Engineer: One arginine stands out on this target, a charged side chain on a loop beside a patch of greasy and aromatic residues. The target is a nucleotidyltransferase domain-containing protein from Luteolibacter, and the binder is a nanobody. Both are numbered sequentially along the chains shown.
Target sequence: MNALFSIHADEIARLCEKHGVLKLSAFGSSVREDFDPETSDVDVIAVFNSTREPGYADRYLDLALSLEQLFGRAVDLLTPGSIRNPHFASTLAQEAVSIYESQDHQAA
Starting nanobody: QVQLVESGGGLVQPGGRLRLSCAASGFIFSLFIMQWYRQSPGTERELVAAIGRSGSYRDYGDSVKGRFTISRDNAKTTVYLEMNSLKPEDTATYYCSAEDPVLEYWGRGTQVTVSS

Structure prediction before any mutation:
């Protein structure tokens, strides 16, 4: 796991809980060896607990901006609904690394 | 009023190159995932390329991977598609699309024809 995520794990969890995120995963260069700590953007995908209530777009935007401030770089925040290419969805399932998961999402 | 205006299409020979542009207005461009789709007569619209808000996330349809490149300029509110090594099967109407978790916008399309 990239040190960027482990160093900020507590604040990532706080932001995810604040914005109703069940799971946050990283993908792209941040989970590969070609990540440049000076220039690479961060790619993440979030599963939100509700996407039908008023304020969802605001929670999405606020999370993205908060993560950009936390990481000091641009963040591409995706959701499962934004993934339209089945080939990419398959690649993402193989590549993505969980960086936060709520207790509700983990419960059996 | 939201507008997405595609340009740069035209007639080109096999093996040729084109650059498509999509100029956006009426929404906060930097908050949207941008996409190129294409559609030929008698087919369903298919994803060509997608690019995330910052340009870091980029994805391509299998048939164009390695030949096409998507990019964006948030300061100019424009997304681009560089098309190289064009084939007759790339002939289609190409559409620009913008999406966030709630909203989806579409352009009117631009025609690309690859023929000798």
């Amino acid at each position: 796991m990239n040190a960027l995520f482990s160093i900020h794990a507590d604040e990532i969890a706080r932001l995810c809980e604040k914005h109703g995120v069940l799971k946050l995963s990283a993908f792209g260069s941040s989970v590969r060896e070609d990540f440049d700590p000076e220039t690479s953007d961060v790619d993440v995908i979030a599963v939100f607990n509700s996407t039908r209530e008023p304020g969802y777009a605001d929670r999405y935007l606020d999370l993205a901006l908060s993560l950009e401030q936390l990481f000091g770089r641009a963040v591409d925040l995706l959701t499962p609904g934004s993934i339209r290419n089945p080939h990419f969805a398959s690649t993402l399932a193989q590549e993505a690394v969980s960086i936060y998961e709520s207790q509700d999402h983990q419960a059996a | 009023q939201v507008q997405l205006v595609e340009s740069g299409g035209g007639l080109v020979q096999p093996g040729g190159r084109l650059r498509l542009s999509c100029a956006a207005s009426g929404f906060i461009f930097s908050l949207f995932i941008m996409q190129w789709y294409r559609q030929s007569p008698g087919t369903e619209r298919e994803l060509v390329a997608a690019i995330g808000r910052s340009g870091s996330y980029r994805d391509y349809g299998d048939s164009v991977k390695g030949r096409f490149t998507i990019s964006r300029d948030n300061a100019k509110t424009t997304v681009y598609l560089e098309m190289n090594s064009l084939k007759p099967e790339d002939t289609a109407t190409y559409y620009c699309s913008a999406e966030d978790p709630v909203l989806e916008y579409w352009g009117r399309g631009t025609q690309v024809t690859v023929s000798s």
That arginine is Arg84. What can we say about how the nanobody meets it?

Analyst: Nothing yet, because the starting design has no reliable modelled pose. Every structure and every outcome we discuss is computed, not measured, and may be mistaken.

Engineer: The first step combines p.Ile33Tyr in CDR1, p.Tyr57Ile in CDR2 and p.Glu99Pro in CDR3. What happens?

Analyst: We can't say what the old residues touch. Together the swaps are predicted to diminish binding, so the baseline stays as it is. The new model gives no dependable contacts either, so the cause stays open.

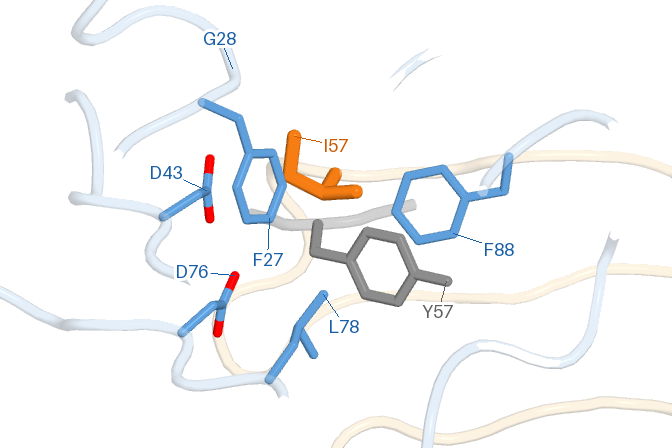
Close-up of p.Tyr57Ile, old side chain gray, new one orange and target residues blue, including Phe27, Asp76 and Phe88. Throughout, dashed lines are the polar contacts of just the one model drawn; the text follows the consensus of the predictions, so the two can differ.

Engineer: Next is p.Pro101Glu in CDR3, on its own.

Analyst: Pro101 has no trustworthy contacts to describe. With Glu101, predicted binding is stronger, and the swap joins the baseline. A pose now emerges: Glu101 packs against the target's Thr51, Tyr56, Thr79, Gly81 and Ser82, hydrogen-bonds to Tyr56 and Thr79, and uses its backbone to reach Arg84. A likely reason is that glutamate's polar side chain can hydrogen-bond here, which proline's cannot.

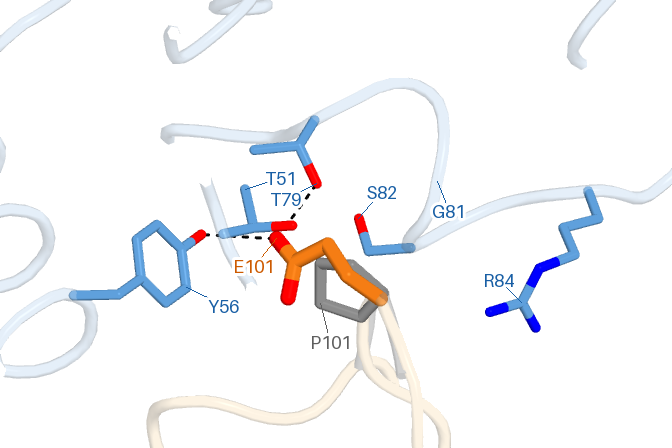
Close-up of p.Pro101Glu, with target residues Thr51, Tyr56, Thr79, Gly81, Ser82 and Arg84.

Engineer: Now p.Arg53Ile in CDR2. What does the arginine do?

Analyst: It packs against the target's Tyr60, and its backbone hydrogen-bonds to Asp76. The swap is predicted to be strongly deleterious, and Arg53 stays. Isoleucine gives up a long, charged side chain, but with no reliable pose for the variant, that is only a possible reason.

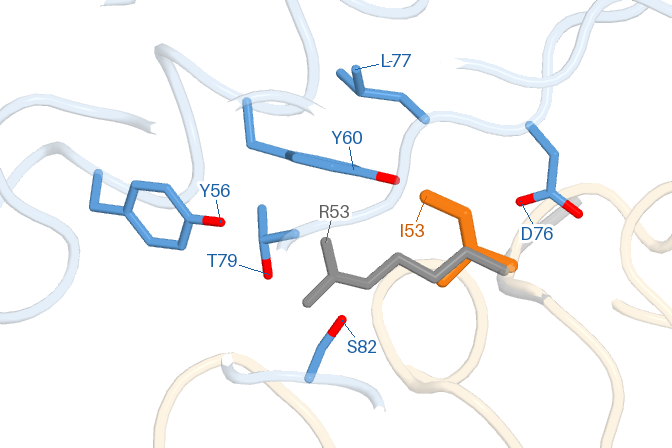
Close-up of p.Arg53Ile, with target residues Tyr56, Tyr60, Asp76, Leu77, Thr79 and Ser82.

Engineer: And p.Gly52Ala, one position earlier in CDR2?

Analyst: Gly52 makes only marginal contact with the target's Asp76 and Leu78. Even so, predicted binding is weaker with alanine, and glycine is kept. The variant has no clear pose, and such slight contacts don't explain the loss.

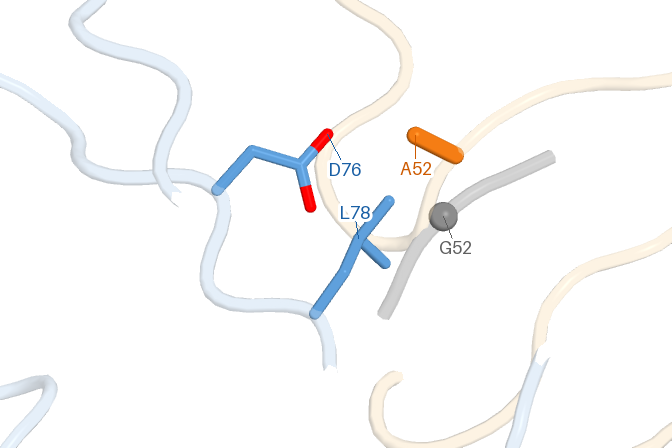
Close-up of p.Gly52Ala, with target residues Asp76 and Leu78.

Engineer: This step pairs p.Ser54Gly in CDR2 with p.Glu101Leu in CDR3.

Analyst: Ser54 hydrogen-bonds to Asp76 and to the backbone of Val75, while Glu101 makes the contacts already described. The pair is predicted to diminish binding by a wide margin, so neither swap is adopted. Both remove polar side chains from polar contacts, a plausible cause, though the step can't divide the blame.

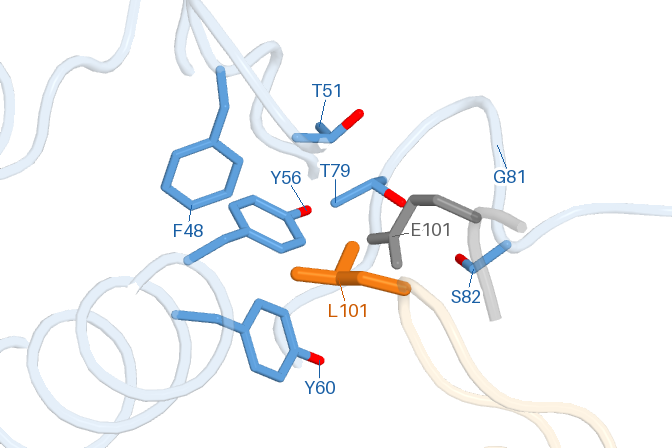
Close-up of p.Glu101Leu, with target residues including Thr51, Tyr56, Tyr60, Thr79 and Ser82.

Engineer: What about p.Arg53His with p.Gly55Tyr, both in CDR2?

Analyst: Arg53 packs against Tyr60, and the backbones of both residues hydrogen-bond to the target's Asp76. The outcome is predicted to be heavily deleterious, and the baseline is unchanged. Tyrosine is far bulkier than glycine and may crowd this stretch, but the new contacts can't be read and the swaps aren't separated.

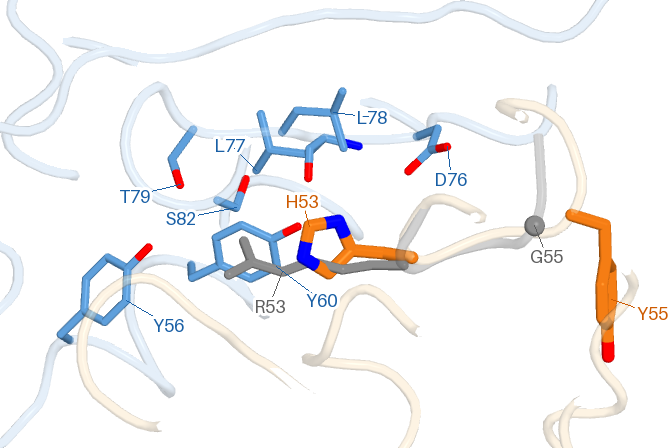
Close-up of p.Arg53His and p.Gly55Tyr, with target residues including Tyr56, Tyr60, Asp76 and Leu78.

Engineer: Then a triple: p.Gly52Asn, p.Tyr57Phe and p.Glu101Gln.

Analyst: Gly52 touches little and Glu101 holds its polar network. Tyr57, in CDR2, packs against the target's Phe27, Asp76, Leu78, Ile83 and Phe88. Predicted binding is weaker for the triple, and none of it is carried forward. Glutamine loses glutamate's charge and phenylalanine loses tyrosine's hydroxyl; either could matter, but no clear pose shows which.

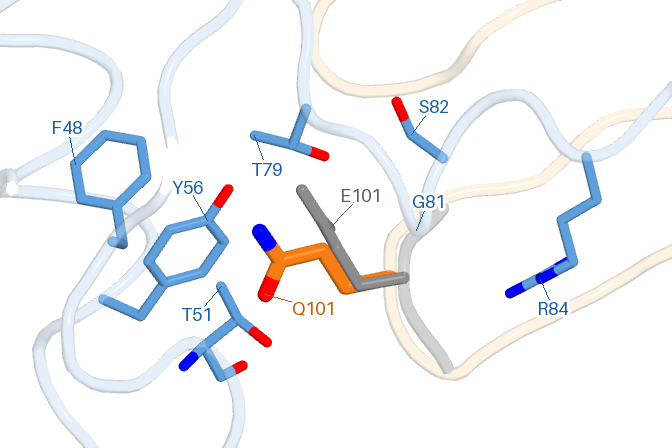
Close-up of p.Glu101Gln, with target residues including Thr51, Tyr56, Thr79, Ser82 and Arg84.

Engineer: The next step joins p.Gln35Tyr in CDR1 to p.Asp59Phe in CDR2.

Analyst: Gln35 has no lasting contact with the target, while Asp59 packs against and hydrogen-bonds to His87. The pair is predicted to be beneficial, and both swaps enter the baseline. Tyr35 now packs against Phe88 and hydrogen-bonds to the backbone of Ser82; Phe59 packs against His87, Phe88 and Thr91. Two aromatic side chains probably suit the surface around Phe88, though their shares are unknown.

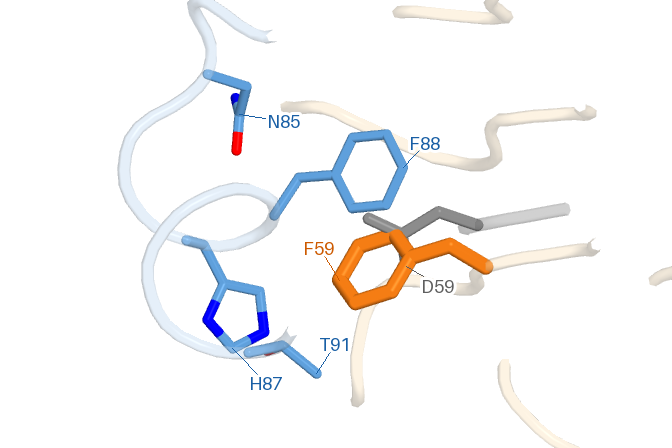
Close-up of p.Asp59Phe, with target residues Asn85, His87, Phe88 and Thr91.

Engineer: How does p.Tyr57Val with p.Glu99Tyr compare?

Analyst: In this baseline Tyr57 packs against the target's Phe27, Gly28, Asp43, Asp76, Phe88 and Leu92, and Glu99 in CDR3 forms a salt bridge with Arg84. Predicted binding is much weaker, so both originals remain. The variant's pose is unclear, but the step removes a broad aromatic ring and a negative charge facing Arg84, a reasonable joint explanation.

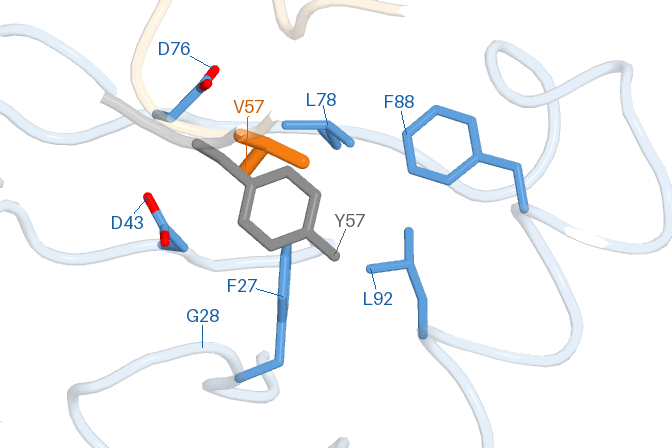
Close-up of p.Tyr57Val, with target residues including Phe27, Asp43, Asp76, Phe88 and Leu92.

Engineer: Now p.Gly52Asn with p.Ser56Arg, near the target's acidic residues.

Analyst: Ser56, in CDR2, hydrogen-bonds to Asp41 and Asp43; Gly52 still makes little contact. The pair is predicted to diminish binding and is set aside. Yet Asn52 gains hydrogen bonds to Asp43 and Asp76, and Arg56 packs against Asp41. Leu31 loses its packing on Tyr60 and Leu61, but the contacts don't settle why the balance is unfavorable.

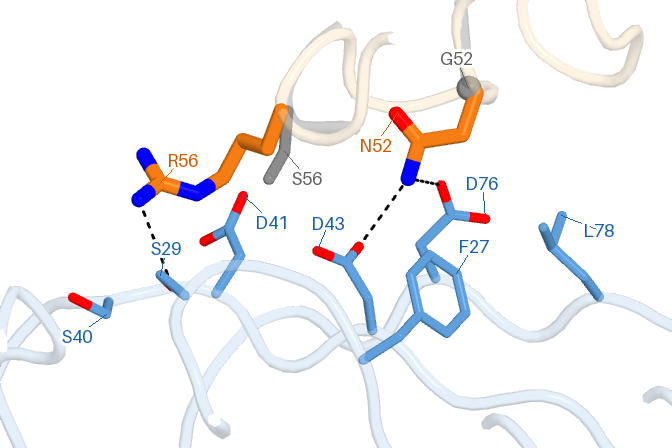
Close-up of p.Ser56Arg and p.Gly52Asn, with target residues including Asp41, Asp43, Asp76 and Leu78.

Engineer: Back to CDR3: p.Glu99His with p.Val102Ala?

Analyst: Glu99 holds its salt bridge with Arg84, and Val102 lightly touches Arg52 and Arg84. Together the swaps are predicted to be markedly deleterious, so the baseline keeps both residues. His99 only packs against Arg84, and Ala102 has no lasting contact. Losing the acid probably hurts, even though the binder's Glu104 now pairs with Arg84.

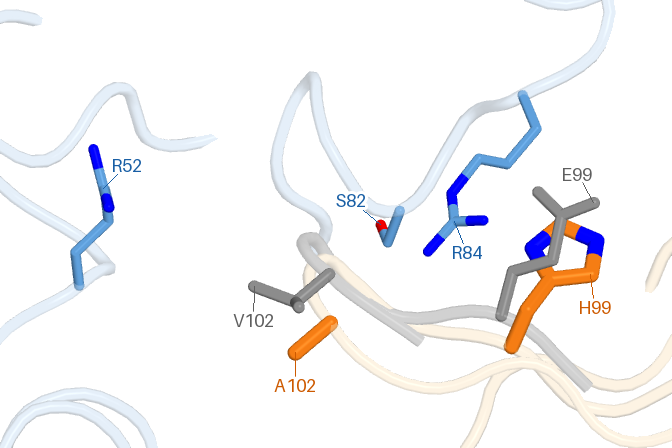
Close-up of p.Glu99His and p.Val102Ala, with target residues Arg52, Ser82 and Arg84.

Engineer: Another triple: p.Ile33Val, p.Gly52Val and p.Val102Ile.

Analyst: Ile33 packs against the target's Leu78 and Ser82, while Gly52 and Val102 make only light contacts. This step is predicted to boost binding greatly, and all three swaps are carried forward. Val52 packs against Asp76 and Leu78; Ile102 packs against Arg52, and its backbone hydrogen-bonds to Arg84. Val33 keeps only Ser82. Added hydrophobic bulk at 52 and 102 may help, but the gain belongs to the group.

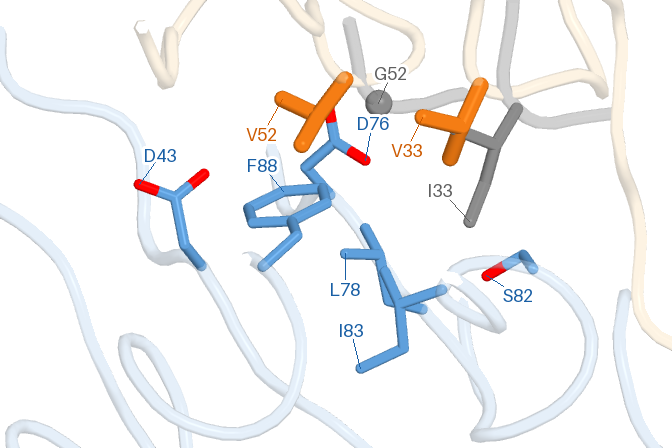
Close-up of p.Ile33Val and p.Gly52Val, with target residues including Asp76, Leu78, Ser82 and Phe88.

Engineer: p.Arg53Ile returns, now with p.Ser54Thr and p.Leu103Phe.

Analyst: Arg53 hydrogen-bonds to Tyr60 and, through its backbone, to Asp76. Ser54 also hydrogen-bonds to Asp76, and Leu103 in CDR3 grazes Arg84. This time predicted binding is stronger, and the trio joins the baseline. Ile53 keeps the backbone bond, Thr54 adds a hydrogen bond to Asp41, and Phe103 gains a backbone bond to Arg84. Threonine retains serine's hydroxyl, which may help; the effect of Ile53 evidently depends on its surroundings.

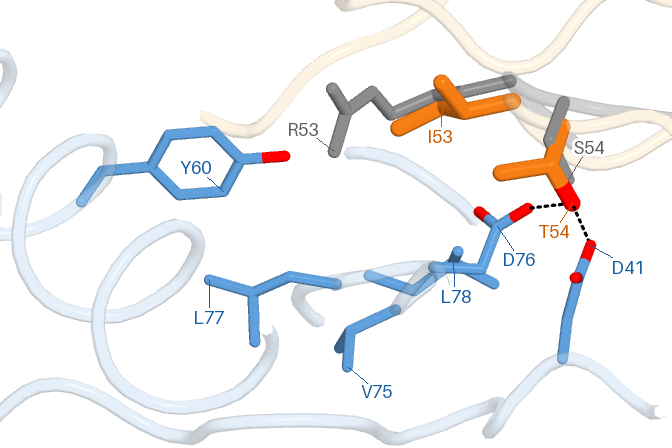
Close-up of p.Ser54Thr and p.Arg53Ile, with target residues including Asp41, Tyr60, Asp76 and Leu78.

Engineer: Suppose p.Tyr35Gln and p.Phe59Asp restore the starting residues, alongside p.Asp100Asn in CDR3?

Analyst: Tyr35 and Phe59 both pack against Phe88, and Asp100's backbone hydrogen-bonds to Arg84. The combination is predicted to be severely deleterious, and the baseline holds. No reliable pose remains. Losing two aromatic rings beside Phe88 is a likely contributor, but Asn100 can't be ruled out.

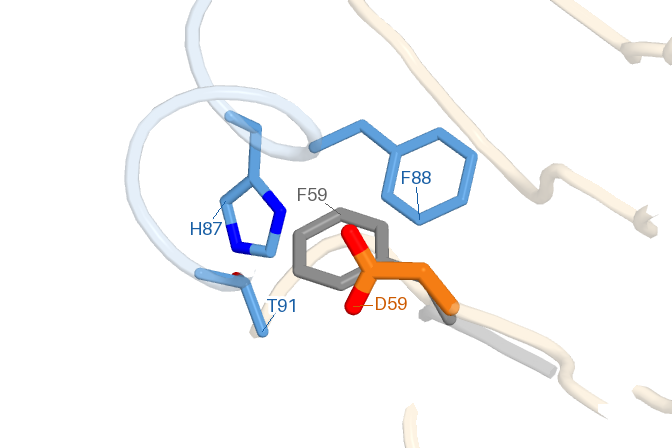
Close-up of p.Phe59Asp, with target residues His87, Phe88 and Thr91.

Engineer: And p.Val52Ser, p.Glu99Asp and p.Ile102Phe together?

Analyst: Val52 packs against Asp76 and Leu78, Glu99 contacts Ser82 and Arg84, and Ile102 packs against Thr51, Arg52 and Tyr56. Predicted binding is weaker, so none is adopted. Asp99 keeps a salt bridge with Arg84 and Phe102 keeps its packing, while Ser52 trades packing for a hydrogen bond to Asp76. That lost hydrophobic contact is one candidate cause, not a proven one.

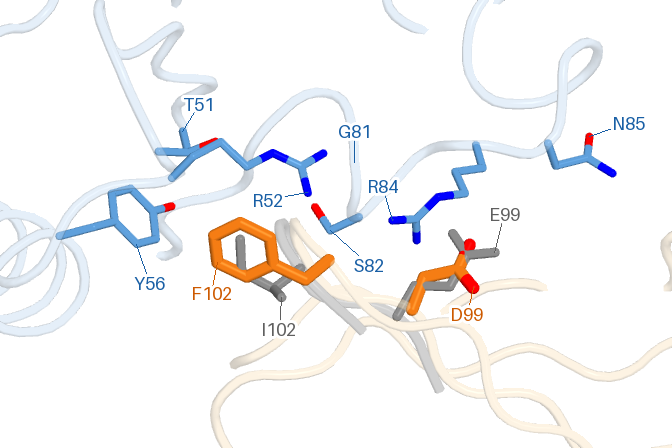
Close-up of p.Ile102Phe and p.Glu99Asp, with target residues including Thr51, Arg52, Tyr56 and Arg84.

Engineer: Next, p.Tyr35Gln, p.Ile53Arg and p.Glu101Pro, all back to starting residues.

Analyst: Tyr35 contacts Ser82 and Phe88, Ile53 offers its backbone to Asp76, and Glu101 bonds to Thr79, Gly81 and Arg84. Reverting all three is predicted to diminish binding drastically, and the baseline stands. Arg53 gains a salt bridge with Glu68, but Gln35 loses lasting contact and Pro101 merely packs against Tyr56 and Tyr60. The lost polar and aromatic contacts probably outweigh that new charge pair.

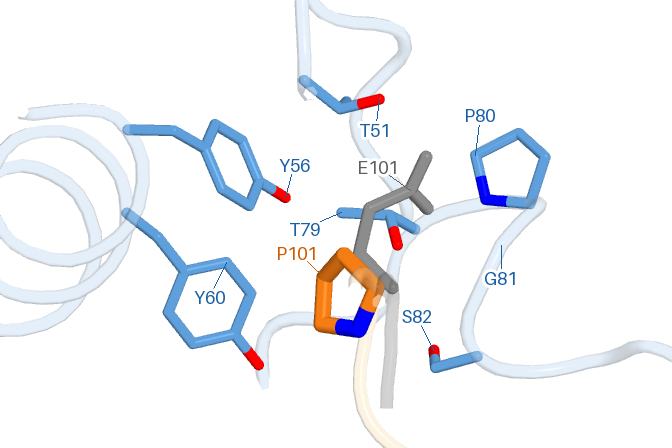
Close-up of p.Glu101Pro, with target residues including Thr51, Tyr56, Tyr60, Thr79 and Gly81.

Engineer: What does p.Asp100Gln do alone?

Analyst: Asp100 hydrogen-bonds to Arg84 through its backbone. Predicted binding is weaker with glutamine, so aspartate stays. Gln100 only skims Tyr56, Tyr60 and Thr79, and the backbone bonds from positions 100 and 103 to Arg84 disappear. The longer, uncharged side chain may disturb the loop.

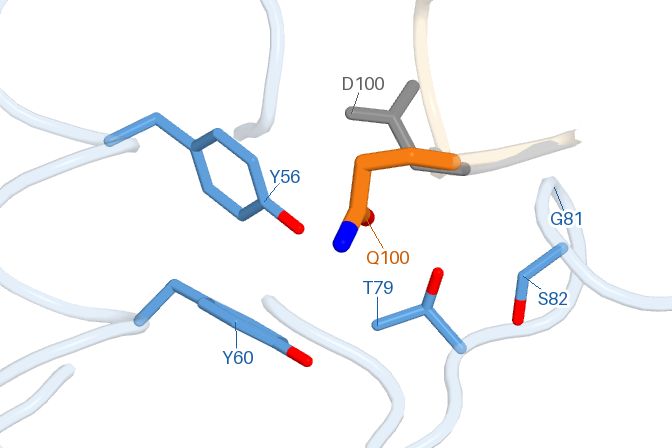
Close-up of p.Asp100Gln, with target residues Tyr56, Tyr60, Thr79, Gly81 and Ser82.

Engineer: And p.Phe103Ala, also alone?

Analyst: Phe103 reaches Arg84 through a backbone hydrogen bond. The swap is predicted to be neutral, so the baseline keeps phenylalanine. Ala103 makes the same backbone bond, which suggests the aromatic ring adds little.

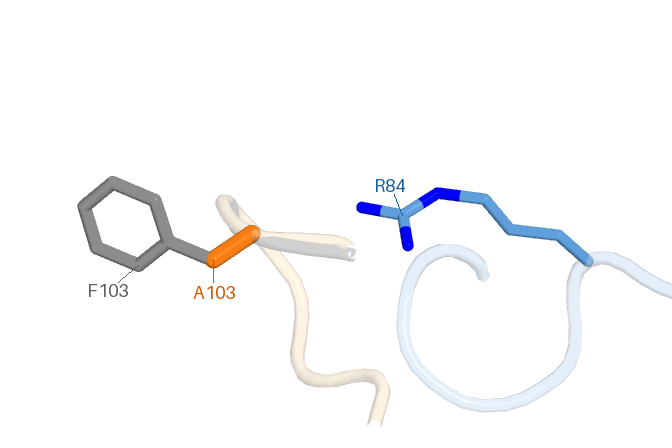
Close-up of p.Phe103Ala, with target residue Arg84.

Engineer: Which design ends up best overall?

Analyst: The baseline after p.Arg53Ile, p.Ser54Thr and p.Leu103Phe, which also carries the earlier adopted swaps. Its predicted binding is far stronger than the starting design's, and its modelled interface is confident.
Final nanobody: QVQLVESGGGLVQPGGRLRLSCAASGFIFSLFVMYWYRQSPGTERELVAAIVITGSYRFYGDSVKGRFTISRDNAKTTVYLEMNSLKPEDTATYYCSAEDEIFEYWGRGTQVTVSS

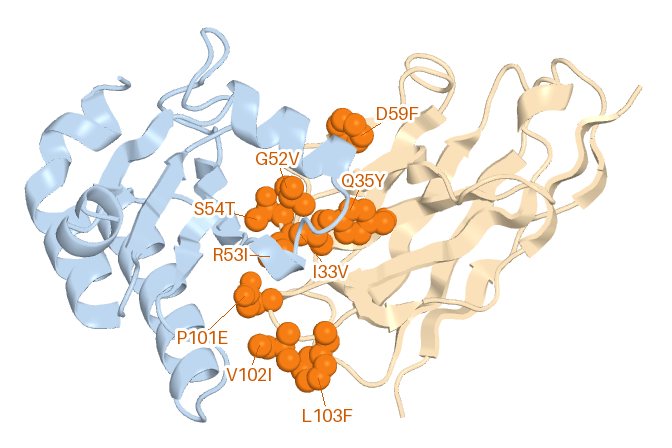
The whole final complex, target pale blue and binder pale orange, with side chains that differ from the start as orange spheres.

Engineer: So what does this target want from a binder?

Analyst: The predictions favor an acidic CDR3 facing Arg84. Glu101 is the clearest case: it improves on proline alone, and steps replacing it with leucine, glutamine or proline all do worse, though always alongside other swaps. Glu99 also looks worth keeping, with the same caveat. Asp100 is better than glutamine in a direct comparison, while position 103 tolerates phenylalanine or alanine.

Around Phe88, they favor aromatic side chains at 35, 57 and 59. Facing Asp76, they favor valine at 52 and a hydroxyl at 54, within successful groups; alanine at 52 does worse alone in an earlier baseline. Isoleucine at 102 also belongs to a successful group.

What to avoid is stripping polar groups from 101, shrinking Tyr57, or assuming that more charge always helps: arginine at 56, tried with Asn52, does worse beside acidic residues. Position 53 is a reminder to retest, since isoleucine does badly alone early on, yet sits in the best design.